A surface made mostly of loops and strand edges poses an awkward chemical problem. Its backbone groups and charges are already well served by water, so a binder has to replace those partners while also covering the exposed rings. The site here, on a bacterial cupin type-2 domain-containing protein, mixed prolines and aromatics with acidic side chains.

Target: MDPKHGNLFADVPVGAPDEIFQPLLERKGLKIERIISNGQASPPGFWYDSPQDEWVMVVSGSAGIECEGDTAPRVMRPGDWLHVPAHCRHRVAWTDGGEPTVWLAVHCDAA

Starting minibinder, 77 residues: DSFFELAKRLASELAAKFGVSVRVKLVDDYLHFSLEVNGKKFALRLELESEDEEEIEKMIRKVMERFEEIAEEELAQ

A model of the two together, with the target as the first chain:
């Protein structure tokens, strides 16, 4: 398998109608992906509940992530990261409405 | 894929009923759902191998039911 490289800021479409999920590395128990959002948010009342840990960072743009029990979404700006432990319910409350939000997400099996 | 066909059918029915944009895409082992109504965009993804088949179908129907509720609420504004 040859080495692969890329740039998280490359080929970021503005105003895409749907979120774009790009796998960067995937194998049993581990997934690293770039996510591009253009104003999408989780539907009210929907919560993700994953058996894997998630580590997620906003690379550009901005977003709000709400974890169950929070009183308000956690504002995520470029460079901010969040570790969502396995089974910690969470949702994307909002993503930037004026520019793309680029995320780097790592999903890995819980210890 | 029978889950993808079900999801597409339900999305088409909802889109026609309310005149809103409802899209479903199959990417690898995920279904990606989106709803756009009155300039608001809602999206989620569902991992197809995370549950048994009956639970996945139930989750797809629940997503569309929730999308319908949102569409009704937004269009009533």
């Amino acid at each position: 398998m040859d080495p692969k490289h890329g740039n998280l800021f490359a080929d970021v479409p503005v105003g895409a109608p749907d979120e774009i999920f790009q796998p960067l590395l995937e194998r049993k128990g581990l997934k690293i992906e770039r996510i591009i959002s253009n104003g999408q948010a989780s539907p009210p009342g929907f919560w993700y509940d994953s058996p894997q840990d998630e580590w997620v960072m906003v690379v550009s743009g901005s977003a709000g992530i709400e974890c169950e029990g929070d009183t308000a979404p956690r504002v995520m700006r470029p460079g901010d990261w969040l570790h969502v432990p396995a089974h910690c319910r969470h949702r994307v409350a909002w993503t930037d409405g004026g520019e793309p939000t680029v995320w780097l997400a790592v999903h890995c099996d819980a210890a | 894929d029978s889950f993808f066909e079900l999801a597409k059918r339900l999305a088409s029915e909802l889109a026609a009923k309310f005149g809103v944009s409802v899209r479903v895409k199959l990417v690898d082992d995920y279904l990606h759902f989106s709803l756009e109504v009155n300039g608001k965009k809602f999206a989620l993804r569902l991992e197809l191998e995370s549950e048994d088949e009956e639970e996945i179908e139930k989750m797809i129907r629940k997503v569309m039911e929730r999308f319908e509720e949102i569409a009704e609420e937004e269009l009533a504004q």

All structures and binding effects below were computed, and none was measured. The binder presented three strands and its second helix to the site. Each trial mutated the template, meaning the best design so far, and was compared with it.

Trial 1 combined F42M, A43I and R45Q, for a large predicted loss. In the template, these third-strand residues lay against target P43 and P44 (F42), paired backbones with target A41 (A43), and formed a salt bridge with target E33 (R45). Glutamine lacks the charge for that bridge, but the variant could not be placed reliably, so its contacts were unknown.

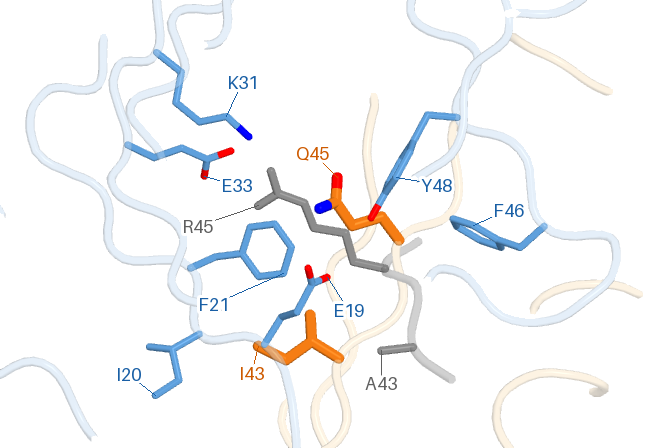
R45Q and A43I near target F21, E33 and Y48, with old side chains in gray, new ones in orange and target residues in blue. The close-ups each come from a single predicted structure, whose polar contacts are dashed; the description keeps to bonds found in a majority of the models.

With K25Y, H32S and R66D in trial 2, predicted affinity fell sharply. Y25 replaced a salt bridge to target D18 with a hydrogen bond and packing, while S32 lost histidine's contact with target F21. R66 had covered target P44 and F46 and hydrogen-bonded to the P44 backbone. The short, charged D66 only grazed P44, and was probably ill suited to that nonpolar patch.

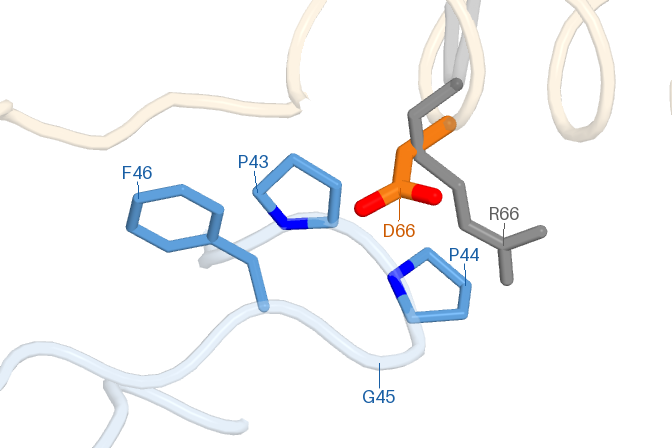
R66D beside target P43, P44, G45 and F46.

Trial 3, F42V, L44F and R45V, scored far below the template. No dependable complex emerged. The mutations shrank the side chain over the target's prolines, enlarged the one against target P43 and F46, and removed the charge facing target E33. Any of these could have mattered.

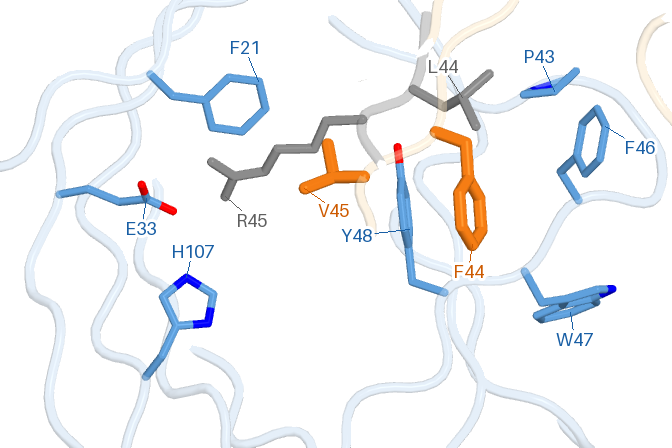
R45V and L44F near target F21, E33, P43 and F46.

R23K, Y30W and K41G made trial 4 a much poorer predicted binder. R23 had bridged to target D18 and hydrogen-bonded to the target P17 backbone, and Y30 had hydrogen-bonded to target K31. K41 had reached the backbone of target N38, which glycine, with no side chain, could not do. The variant's position was too uncertain to say more.

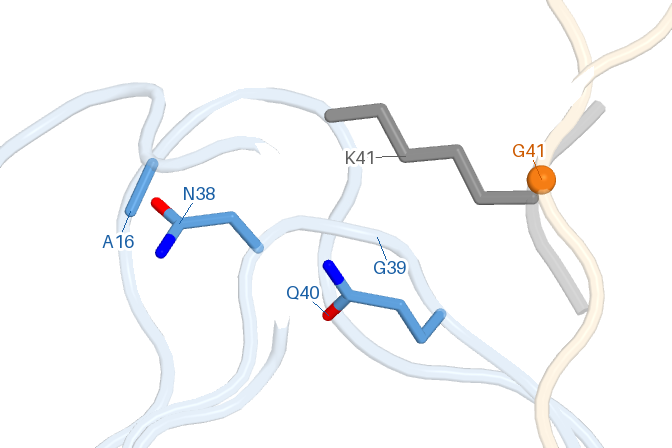
K41G near target N38, G39 and Q40, with the variant overlaid on the template's pose.

Trial 5 introduced D28R, S50D and R66L, and predicted affinity rose. Where D28 had only brushed target P23, R28 formed a salt bridge with target E26. L66 gave up arginine's backbone hydrogen bond and settled against target G45 and F46, a plausible fit for a nonpolar side chain. Position 50 had no lasting contact either way. Credit could not be divided, and all three mutations entered the template.

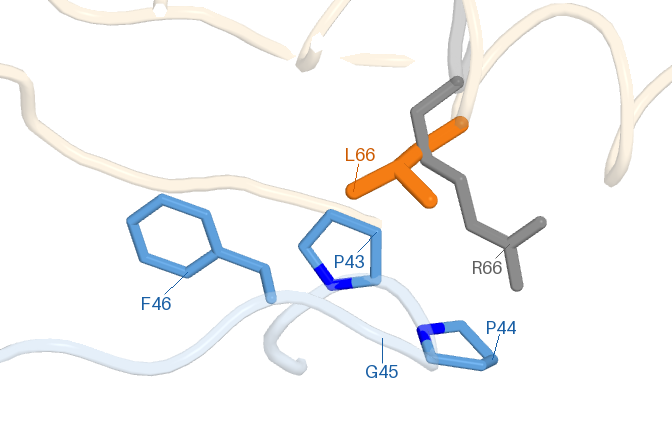
R66L beside target P44, G45 and F46.

In trial 6, R23I, H32R and A43E were expected to hurt badly, and the model settled on no trustworthy arrangement. Isoleucine could not reproduce R23's polar bonds to target P17 and D18. H32 had rested on target D18 and F21, and A43 on target Q40. Glutamate at 43 may have brought unwelcome charge near the target's acidic loop.

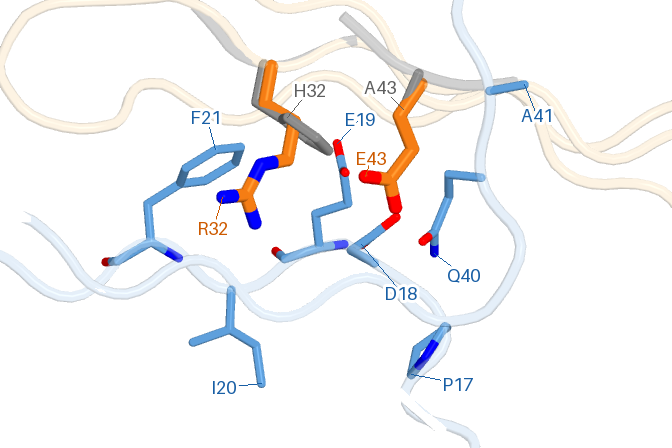
A43E and H32R near target D18, E19, F21 and Q40, with the variant overlaid on the template's pose.

A43N, R45K and L66S gave a large predicted loss in trial 7. N43 kept alanine's contacts and added a hydrogen bond to the target E19 backbone. K45, however, lost the salt bridge to target E33 while staying near the positive target K31, suggesting that charge alone did not replace arginine's reach and shape. S66 left target G45 and F46, and binder H32 lost contact with target F21.

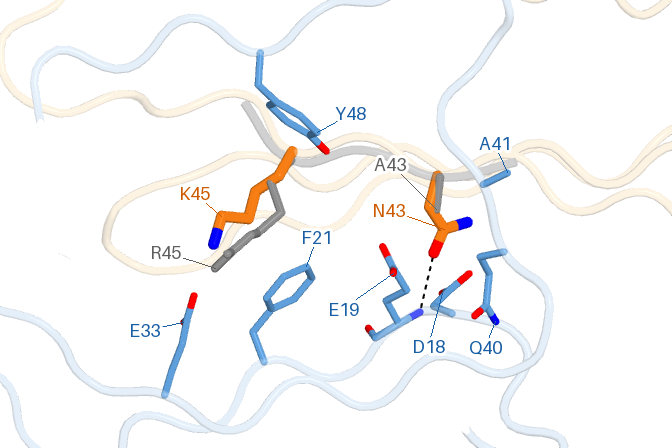
A43N and R45K near target E19, F21, E33 and Q40.

Trial 8 carried Y30A, L44H and R45F and scored well below the template. Alanine removed a ring that by then rested on target F21, histidine put a polar group where leucine had met target P43 and F46, and phenylalanine could not ion-pair with target E33. These were only possible causes, since no binding mode was dependable.

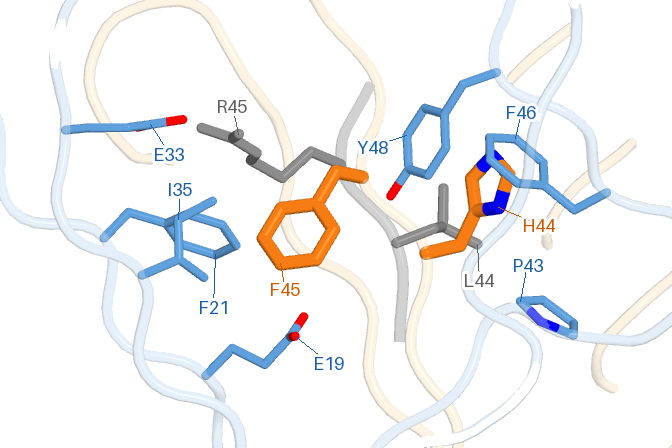
R45F and L44H near target F21, E33 and F46, with the variant overlaid on the template's pose.

Predicted affinity dropped steeply in trial 9, with R23N, K41F and I70F. N23 hydrogen-bonded to target D18 but lost arginine's salt bridge and its bond to the target P17 backbone. F41 kept the backbone pairing with target A41, yet its ring had no donor for target N38. F70 touched target P44 but no longer P43, so the added bulk bought no extra coverage.

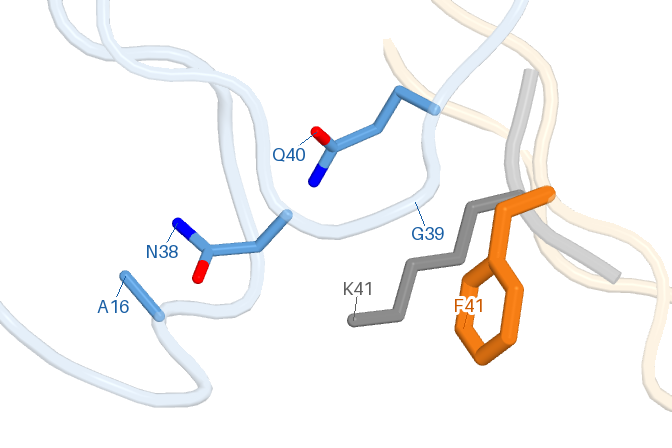
K41F beside target A16, N38, G39 and Q40.

Trial 10, S34D, K41M and E47M, was a far poorer predicted binder, with no reliable placement. S34 had hydrogen-bonded to target D18, which an aspartate would probably repel. The methionines removed the groups through which K41 reached the target N38 backbone and E47 bridged to target K31.

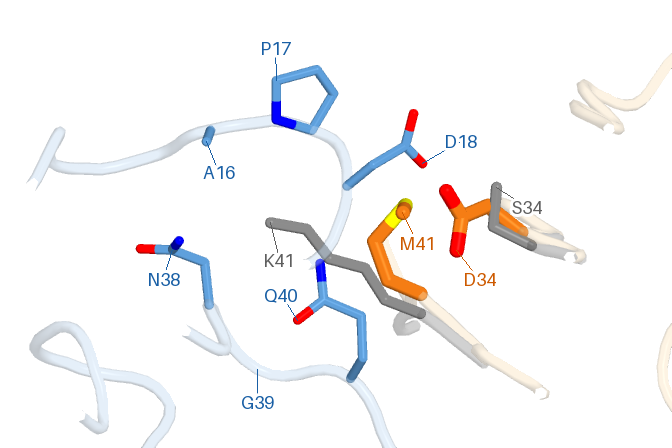
K41M and S34D near target D18, N38 and Q40, with the variant overlaid on the template's pose.

For trial 11, A43D, L66I and F67M produced a heavy predicted loss. D43 still touched target Q40, but it sat near the like charge of target D18 and lost the backbone pairing with target A41. I66 kept target F46 without G45, and M67 lost phenylalanine's contact with target P43. Both the strand and the helix thus appeared less well seated.

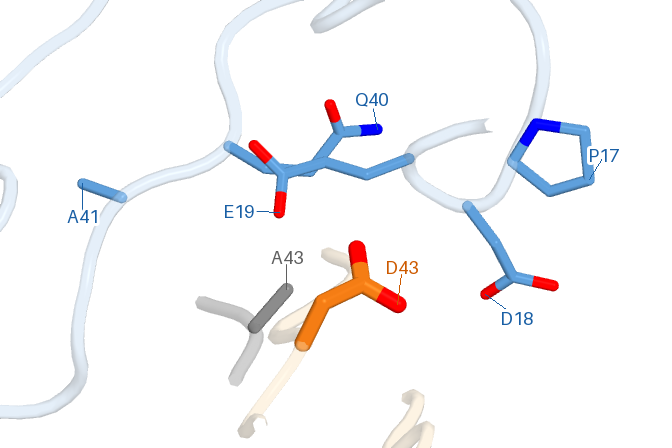
A43D near target D18, Q40 and A41.

F42Q, A43G and L44E, in trial 12, were expected to hurt greatly. The variant's location was unresolved. Polar side chains replaced those against target P44 (F42) and target P43 and F46 (L44), where burial would be costly. Glycine may also have loosened the strand that paired with target A41.

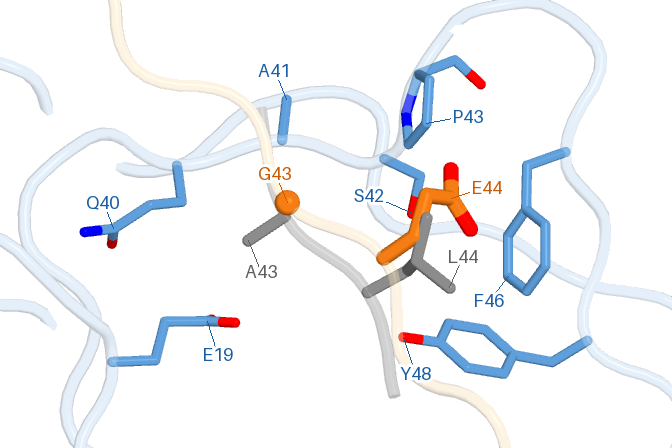
L44E and A43G near target A41, P43 and F46, with the variant overlaid on the template's pose.

Trial 13 tried L44M, E47D and L66Y and scored below the template. M44 kept leucine's contacts with target P43 and F46, while the shorter D47 lost the salt bridge to target K31. Y66 added contact with target P43 and a hydrogen bond to the target G45 backbone, and binder H32 gained a bond to target E19. The contacts alone did not explain the net decline.

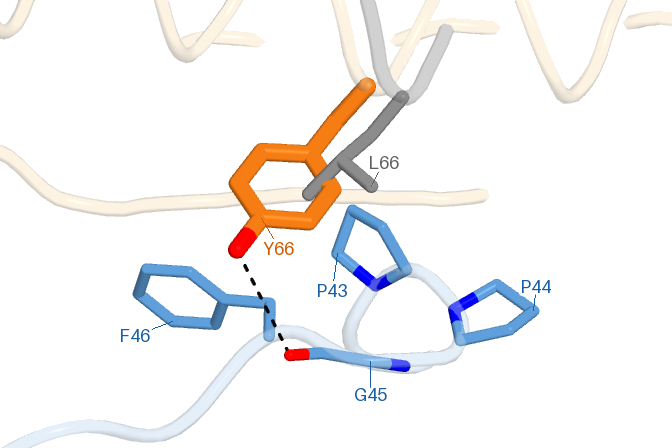
L66Y beside target P43, G45 and F46.

With R28K, K41P and E47F, trial 14 saw predicted affinity fall a long way. The binder adopted a different pose, with P41 against target P23 and F47 against target P43 and F46. The salt bridges from binder positions 28 and 47 to target E26 and K31 were gone. Proline lacks a backbone NH and may have disrupted K41's former pairing with target A41.

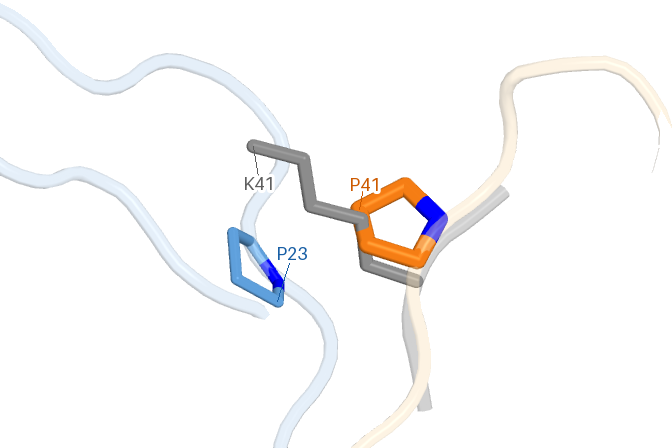
K41P beside target P23, with the template overlaid on the variant's pose.

Trial 15 brought L44A, K62H and I70T, a predicted gain. A44 and T70 both gave up target P43, keeping target F46 and P44 respectively, and H62 skimmed target G45 where lysine had made no lasting contact. Elsewhere, binder H32 gained a hydrogen bond to target E19, K41 reached the target A16 backbone, and V63 met target F46. Smaller side chains may have let the binder settle differently, though no mutation was isolated. This variant became the template.

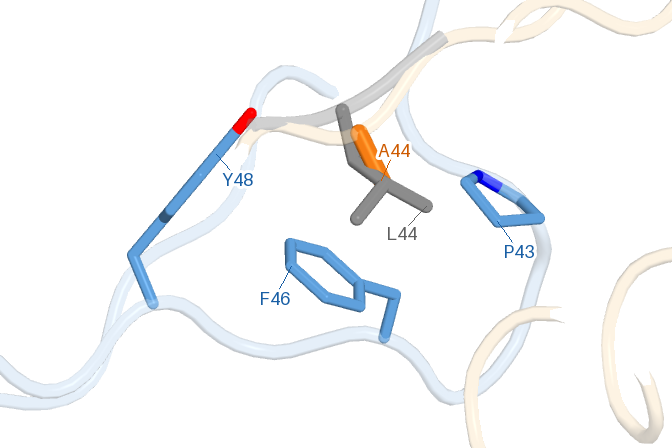
L44A near target P43, F46 and Y48.

E36T, F42Y and L48M left predicted affinity essentially unchanged in trial 16. Y42 covered target P43 and P44 as phenylalanine had, consistent with the ring being the useful part. Positions 36 and 48 stayed away from the target. Binder Y30 traded target F21 for a hydrogen bond to K31, E47 regained its bridge to target K31, and H32 lost its bond to target E19. The template was retained.

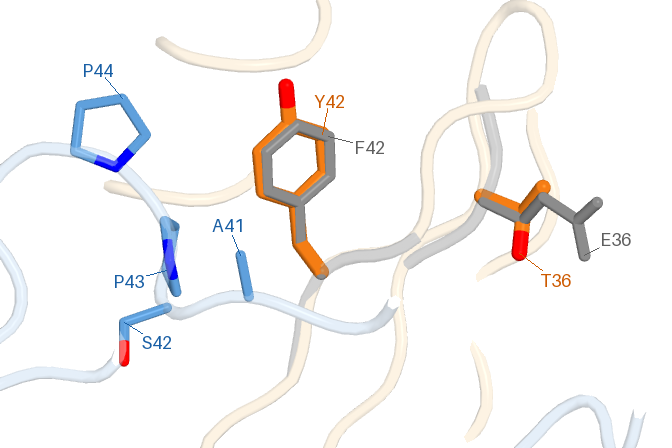
F42Y and E36T, shown with target A41, S42, P43 and P44.

Trial 17, K25N, R28E and E47L, scored about level with the template and was not adopted. N25 exchanged the salt bridge to target D18 for a hydrogen bond, E28 lost the bridge to target E26, and L47 dropped an already faint contact with target K31. These charge pairs therefore seemed dispensable, although binder L46 gained contact with target F46 and may have compensated.

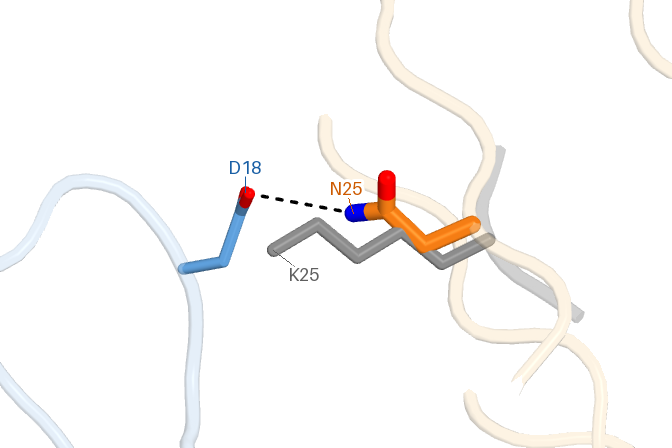
K25N beside target D18.

The best design overall came from trial 15 and carried D28R, L44A, S50D, K62H, R66L and I70T. It was a far better predicted binder than the start, with a confidently modelled interface.

Final sequence: DSFFELAKRLASELAAKFGVSVRVKLVRDYLHFSLEVNGKKFAARLELEDEDEEEIEKMIRHVMELFEETAEEELAQ

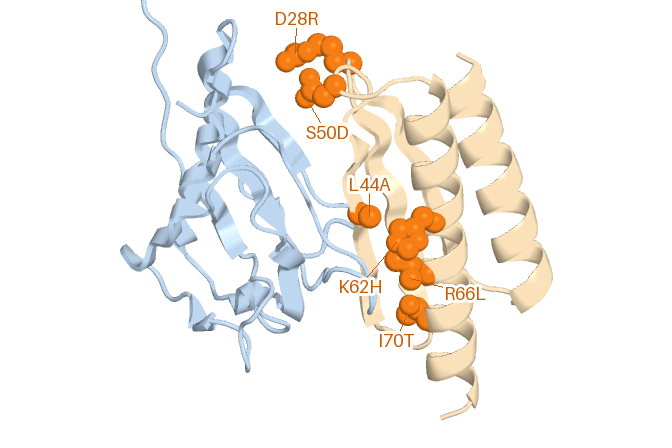
The final complex, with the target in pale blue, the binder in pale orange and side chains that differ from the start as orange spheres.

Because mutations always came in groups, the preferences at single positions remained inferences. The predictions favored a third strand that paired with target A41 through K41 and A43, with K41 also reaching the target's loop backbone and R45 bridging to target E33. They also favored R23 and S34 as hydrogen-bond donors around target D18, and H32 against target E19 and F21. Every variant that replaced one of these residues was a large predicted loss.

Over target P43 to F46, the predictions favored an aromatic ring at binder position 42, with L66, F67 and V63 supplying nonpolar cover from the helix. Small side chains at 44 and 70 suited the best design, while the charges at 25, 28 and 47 looked negotiable. The changes to avoid were acids at 34 or 43 near target D18, proline or glycine in the pairing strand, short polar residues at 66, and extra bulk at 44 or 70.